# Designing a minibinder against a PhnB-like protein from Pseudooceanicola

The target, a PhnB-like domain-containing protein from Pseudooceanicola, possibly one domain of it: MRVQPFLMFQGTAAEAAETYAGLFPDGSFRIEQAGPDGEAMLLKVSIGGQDLSFLESPVPHAFGFTPTFSLKVDCDTRAEVDHLYGALIDGGSALMELGEYPFSPWYGWLTDRFGLSWQIGISPTE

The starting design, a helical binder of 92 residues: SEEFEKLLEELVKVFEEAVEKGLDGEEPRKKVLRKIIKILKKMYEAAKGNPLAEEYINRIALFVLMMIVENMPFAKAYERLKEIVEEYRKQQ

Backbone model:
Amino acid sequence: MRVQPFLMFQGTAAEAAETYAGLFPDGSFRIEQAGPDGEAMLLKVSIGGQDLSFLESPVPHAFGFTPTFSLKVDCDTRAEVDHLYGALIDGGSALMELGEYPFSPWYGWLTDRFGLSWQIGISPTE
Amino acid sequence: SEEFEKLLEELVKVFEEAVEKGLDGEEPRKKVLRKIIKILKKMYEAAKGNPLAEEYINRIALFVLMMIVENMPFAKAYERLKEIVEEYRKQQ
């Protein structure tokens, strides 16, 4: 039994997939299913060892992403945090500014320009 | 609204015709899907300001999205669409 995050975007799935895949060292994406005009409708994305699916709806819905669901990135170095946070905050907004916290020496929480919520910080290595 | 109802009937007829004519082949299927998506976009606009219509166009659009990405045959899709439409009709 396997769980996979399944995210629906509203016009930006392919741009988001390309953006995220480019930010992670082992990042990749592919179009799994296209619509009748070749537009991406289902994409498979792999980032940080996590497999994700991105859906593209043909109509704008009244609902979207909220900060009540986030992708959390456990980084080994401050440079990794700066890289991801710095790239994802562009066109987005901070929920918790990048900085030092009692639970992490370097951490931030943001909503990116696609509406997805991210928590990015230094975490213990396994 | 009258326009939403007209478009809903048109959508059902497109599915019905696709089933009757067996339009699940690659090129015939693409043509049918283009019609469906075009009708959905019009229904979305026609539903604005009517909460019941807005709810059901969202449900129908999500269903159609899943039928496309799962490559669902029109016969199965049509049966499910009829259930959604019947539920909508009961709440009017």

The site combined strand and loop residues. The binder's second helix lay against the target's loop residues P36, D37, P58 and P60, with binder R34 forming a salt bridge to D37 and a hydrogen bond to the P36 backbone. The third helix covered the target's strand residues M8, M41, L42 and L55 and reached its loop at S57, H61 and F63.

All structures and binding changes here were computational predictions, and none was checked by experiment. Each round altered the template, meaning the best design so far, and was compared with it.

Round 1. L65N replaced a third-helix leucine that rested on the target's L55, E56 and S57. The change was predicted to leave binding about the same, so the template stayed. The asparagine touched target M41 and S57 and hydrogen-bonded to S57, while binder N58 lost its hydrogen bond to target H61. The polar gain may have been offset by losses in packing and bonding.

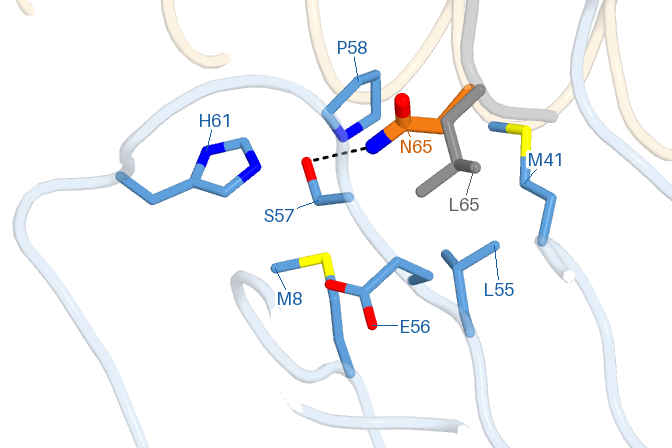
L65N near target M41, L55, S57 and H61, with the old side chain in gray, the new one in orange and target residues in blue. The close-ups each come from a single predicted structure, whose polar contacts are dashed; only those that persist from model to model count as bonds in the text.

Round 2. V19A shortened a first-helix valine that had no steady contact with the target. Predicted binding was essentially unchanged, and the valine was retained. The alanine also stayed clear of the target, which probably explains the indifference, although a hydrogen bond appeared between the backbone of binder I68 and target Q33.

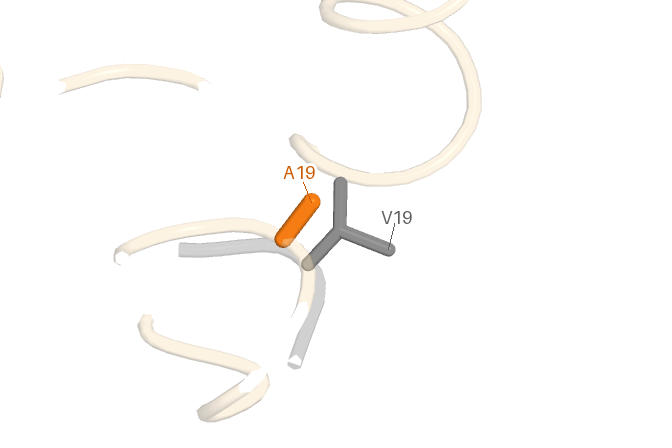
V19A, with no target residue close enough to be drawn.

Round 3. Y44W enlarged a second-helix aromatic residue that lay against target P60. This was predicted neither to strengthen nor to weaken binding appreciably, and was not adopted. Tryptophan kept the P60 contact and reached target H61 as well. Aromatic faces pair well with proline rings, and tyrosine apparently supplied enough surface already.

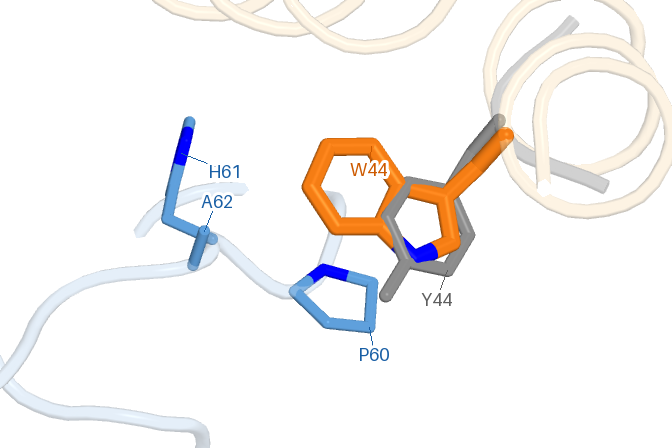
Y44W beside target P60, H61 and A62.

Round 4. L65F/I68V changed two third-helix residues, the leucine on target L55, E56 and S57 and the isoleucine on target M41. The pair was predicted to impair binding severely and was discarded. No reliable complex emerged, so new contacts could not be read. Phenylalanine may have crowded the site, or valine may have fallen short of M41, but the effects could not be separated.

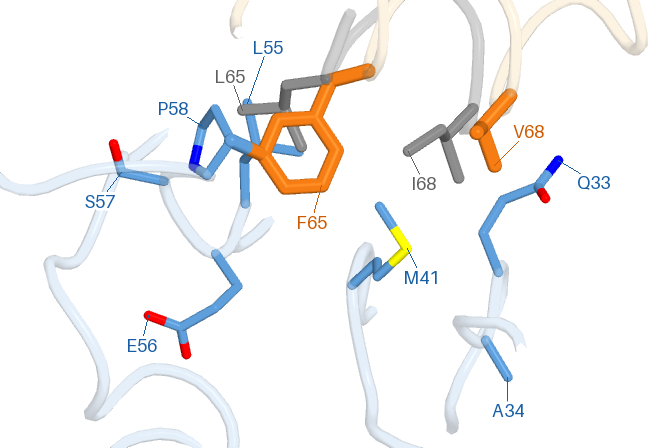
L65F/I68V near target Q33, M41, L55 and S57.

Round 5. M66I exchanged a third-helix methionine that only grazed target L55. A large weakening of binding was predicted, and the template stood. The model could not place the binder with confidence. So slight an original contact did not explain this, though a side chain branched at the beta carbon might have disturbed packing within the binder.

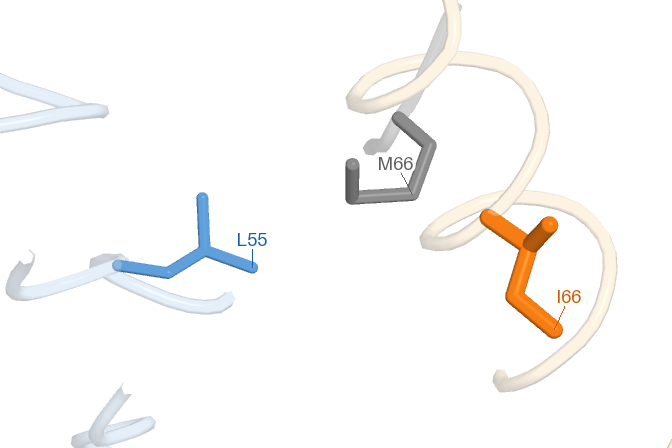
M66I beside target L55.

Round 6. Y44L/L62Q replaced the tyrosine on target P60 and a third-helix leucine nestled against target M8, H61 and F63. Together they were predicted to weaken binding greatly, and neither was kept. The binding arrangement became uncertain. The pair removed an aromatic ring and put a polar amide against a largely nonpolar patch, and either could have been responsible.

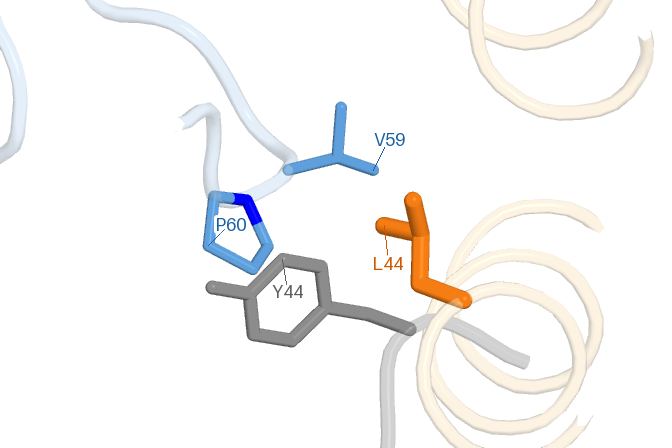
Y44L beside target V59 and P60.

Round 7. L40V shortened a second-helix leucine that made only glancing contact with target V59. The change was predicted to improve binding, and this design became the template. Despite being smaller, valine packed against V59 where leucine had hardly done so. Its compact shape probably let the helix and the target loop settle together more closely.

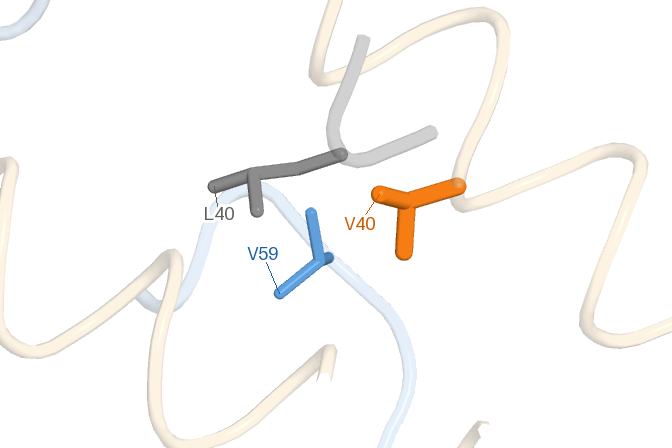
L40V beside target V59.

Round 8. V40A trimmed the same position further, removing the valine that sat against target V59. Alanine was predicted to impair binding, so valine remained. The new residue scarcely reached V59, and a fresh contact between binder A61 and V59 evidently did not compensate. With leucine and alanine both faring worse, the space seemed to suit an intermediate size.

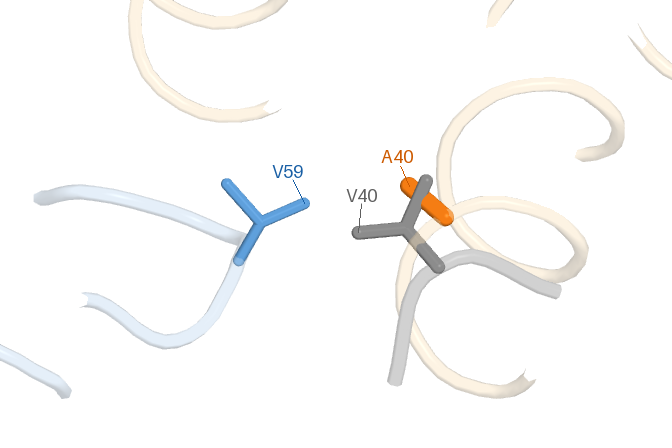
V40A beside target V59.

Round 9. L62V shortened the leucine that, in this template, leaned on target H61 and F63. It was predicted to weaken binding sharply and was dropped. No trustworthy bound structure was obtained. Valine is still nonpolar, so the likely problem was its shorter reach or its branching close to the helix backbone.

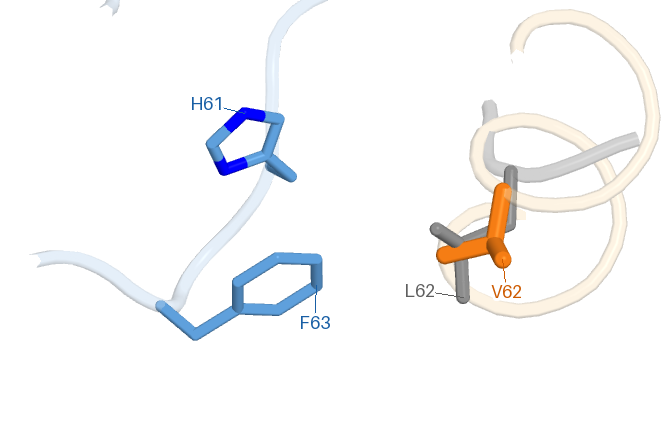
L62V near target H61 and F63.

Round 10. N58Y put an aromatic ring in place of a third-helix asparagine that now only brushed target A62. The substitution was predicted to impair binding, leaving the template as it was. Tyrosine did pack against target H61, so the contacts offered no clear explanation. An added contact need not mean a better fit overall.

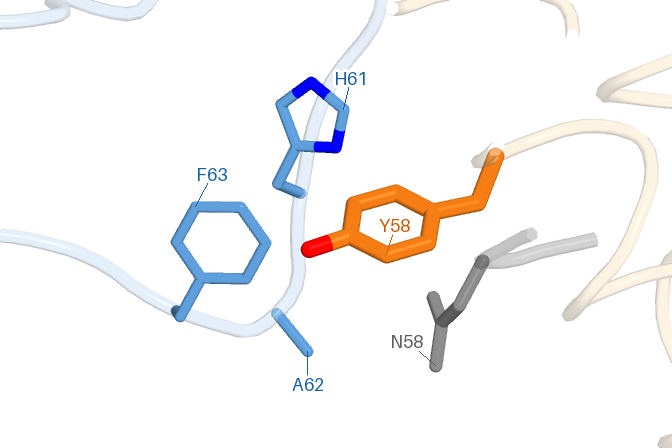
N58Y near target H61, A62 and F63.

Round 11. V64L lengthened a third-helix valine at the fringe of target V59. This was predicted to impair binding greatly, and valine stayed. The variant gave no dependable complex to inspect. Leucine may have crowded the target loop or the binder's own helices, but the faint original contact could not settle the matter.

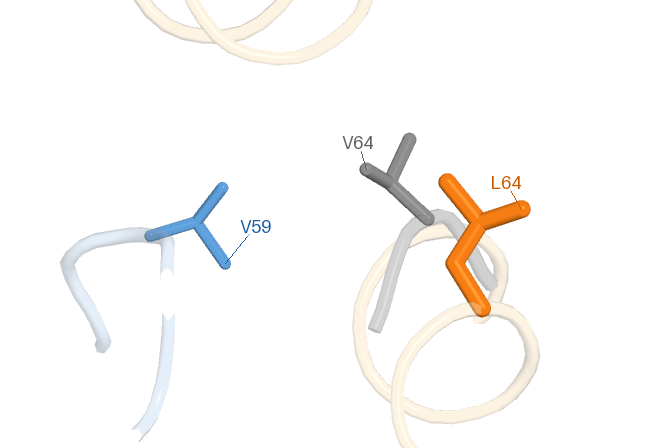
V64L beside target V59.

Round 12. V69Q replaced a third-helix valine that packed against target L55 and hydrogen-bonded through its backbone to target Q33. Glutamine was predicted to weaken binding drastically and was rejected. The binder's placement was no longer reliable. Burying an amide against nonpolar strand residues would cost it its bonds to water, a plausible reason for the loss.

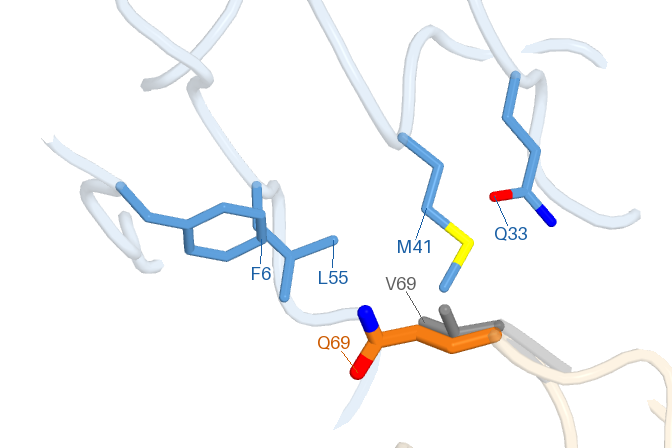
V69Q near target F6, Q33, M41 and L55.

Round 13. L65M substituted a flexible chain for the leucine, which now touched target L55, S57 and H61. Methionine was predicted to weaken binding and was not carried forward. It kept L55 and S57 and reached target M8, but lost H61. Since asparagine had been tolerated here, extra nonpolar reach was probably not what this partly polar spot needed.

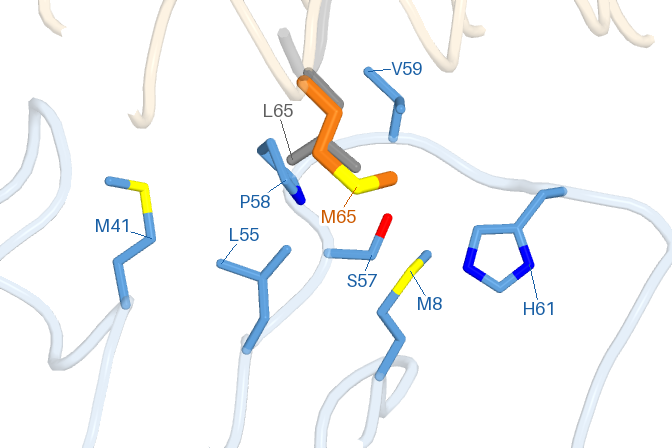
L65M near target M8, L55, S57 and H61.

Round 14. Y44F/V69I removed the hydroxyl from the tyrosine on target P60 and H61, and enlarged the valine that touched target L55 and bonded through its backbone to Q33. The pair was predicted to make little difference to binding, and the template was kept. Both new residues reproduced the old contacts, although binder R34 stopped packing against target P36. Preserving the aromatic ring and the nonpolar side chain probably preserved the fit.

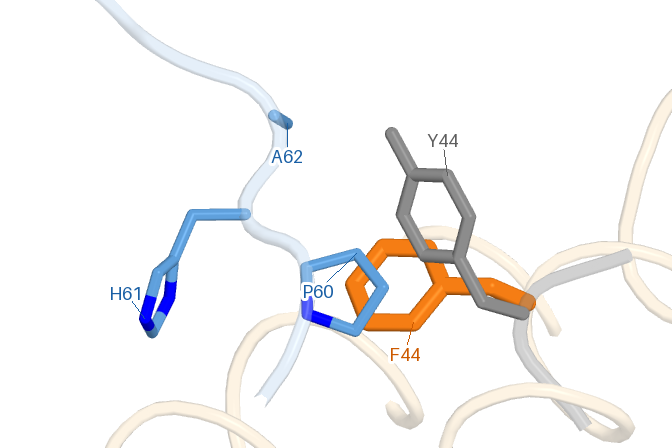
Y44F beside target P60, H61 and A62.

Round 15. Y44F/I57Y again altered the tyrosine on target P60 and H61, this time with a third-helix isoleucine that had no steady target contact. The combination was predicted to strengthen binding, and both changes entered the template. Binder Y57 packed against target P60 and hydrogen-bonded to its backbone, while binder F44 kept P60 but left H61. Binder R34 lost its packing against target D37. Engaging the proline with two rings and a hydrogen bond plausibly helped, but neither change was tested alone, so the gain belonged to the pair.

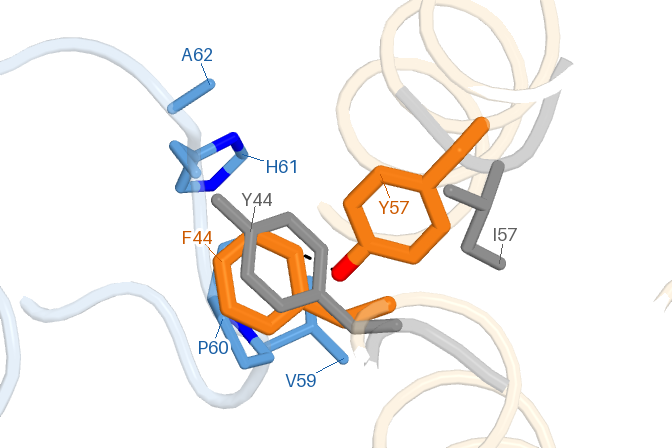
Y44F/I57Y near target V59, P60, H61 and A62.

Round 16. L33E introduced a charge at a second-helix leucine lying against target P36. It was predicted to impair binding, and leucine was retained. Glutamate still touched P36, and binder R34 regained its packing on target D37. The acid was probably a poorer partner for the nonpolar proline ring, and may also have been repelled by the neighboring D37.

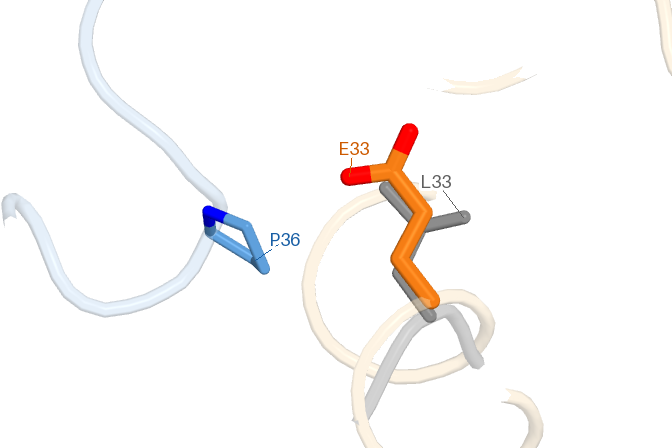
L33E beside target P36.

Round 17. L65D placed a short acid where leucine packed against target L55 and S57. Aspartate was predicted to improve binding, giving a new template. It kept both contacts and added hydrogen bonds to target S57 and H61. Binder V69 gained packing on target L42 and lost its backbone bond to Q33. A carboxylate can accept hydrogen bonds from serine and histidine at once. That may explain the advantage over leucine and methionine, and why asparagine, which bonded only to S57 in an earlier template, had merely broken even.

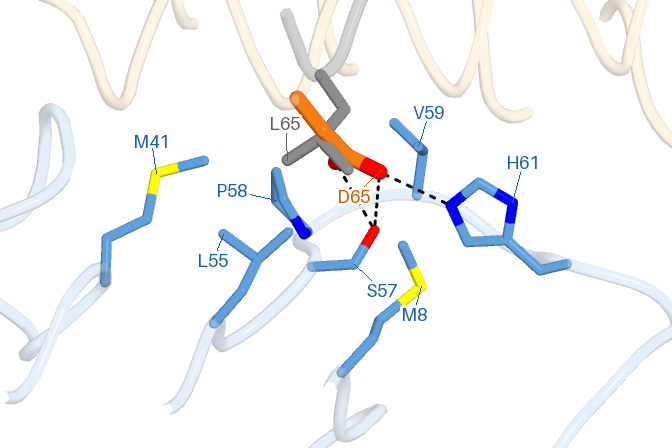
L65D near target L55, S57, V59 and H61.

Round 18. V69L enlarged the valine that now rested on target L42. No appreciable change in binding was predicted, so the template stayed. Leucine packed against target M41 and L55 instead, and the backbones of binder residues 68 and 69 bonded to target Q33. Binder I37 reached target V59, but binder D65 lost its packing on L55 and S57. The gains and losses seemed to cancel, consistent with a position that tolerated several aliphatic shapes.

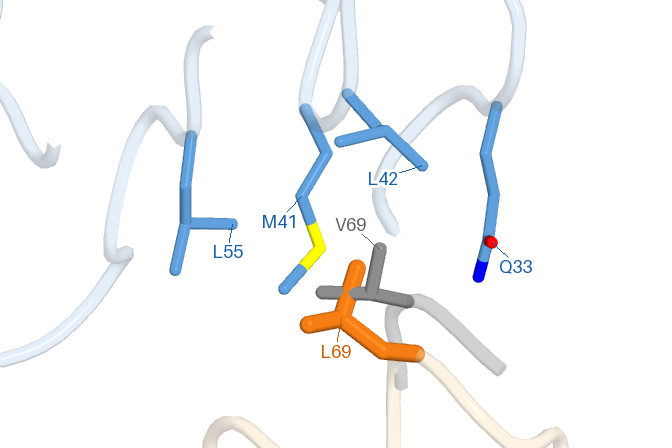
V69L near target Q33, M41, L42 and L55.

Round 19. L62F put a ring in place of the leucine packed against target H61. Phenylalanine was predicted to weaken binding and was not adopted. Although larger, it hardly touched H61. Given the earlier loss with valine, this position probably depended on leucine's particular length and shape.

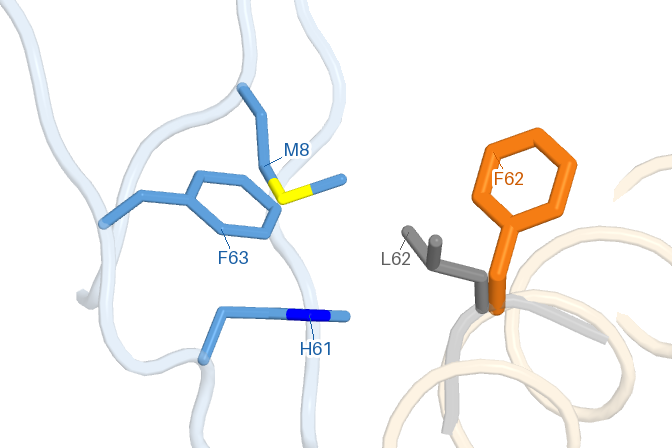
L62F near target M8, H61 and F63.

The best design overall came from round 17 and carried L40V/Y44F/I57Y/L65D. It was predicted to bind far more strongly than the starting design, and its interface was modelled with confidence.

The final sequence: SEEFEKLLEELVKVFEEAVEKGLDGEEPRKKVLRKIIKIVKKMFEAAKGNPLAEEYYNRIALFVDMMIVENMPFAKAYERLKEIVEEYRKQQ

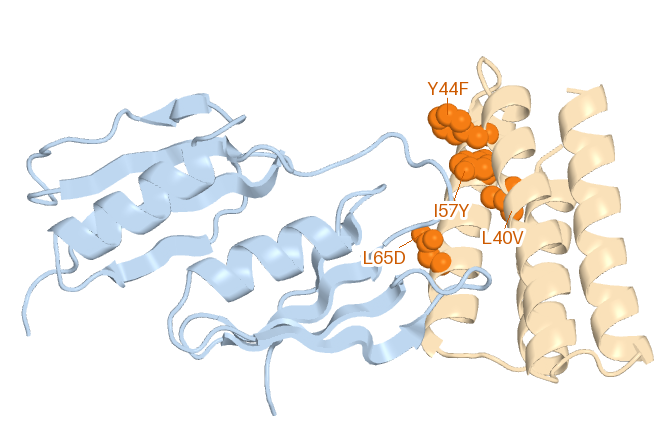
The final complex, with the target in pale blue, the binder in pale orange and side chains that differ from the start as orange spheres.

For this target, the predictions favored close-fitting nonpolar side chains with a few well-placed polar groups. On the second helix, binder K30, L33, R34 and I37 surrounded target P36, with R34 also forming the salt bridge to D37. Of these, only position 33 was varied, and leucine was preferred to glutamate. Target V59 was best met by valine at binder position 40. Target P60 was covered by binder K41 and by the aromatic pair F44 and Y57, whose tyrosine also bonded to the loop backbone.

On the third helix, the predictions favored leucine at 62 against target H61, and aspartate at 65 to bond with target S57 and H61. Binder I68 covered target M41, and position 69 accepted valine, leucine or, in a paired change, isoleucine against the strands. They disfavored alanine at 40, tyrosine at 58, valine or phenylalanine at 62, methionine at 65 and glutamine at 69, along with the pairs L65F/I68V and Y44L/L62Q. Binder V64 and M66 were also best left alone: they hardly touched the target, yet conservative replacements at either were predicted to impair binding severely.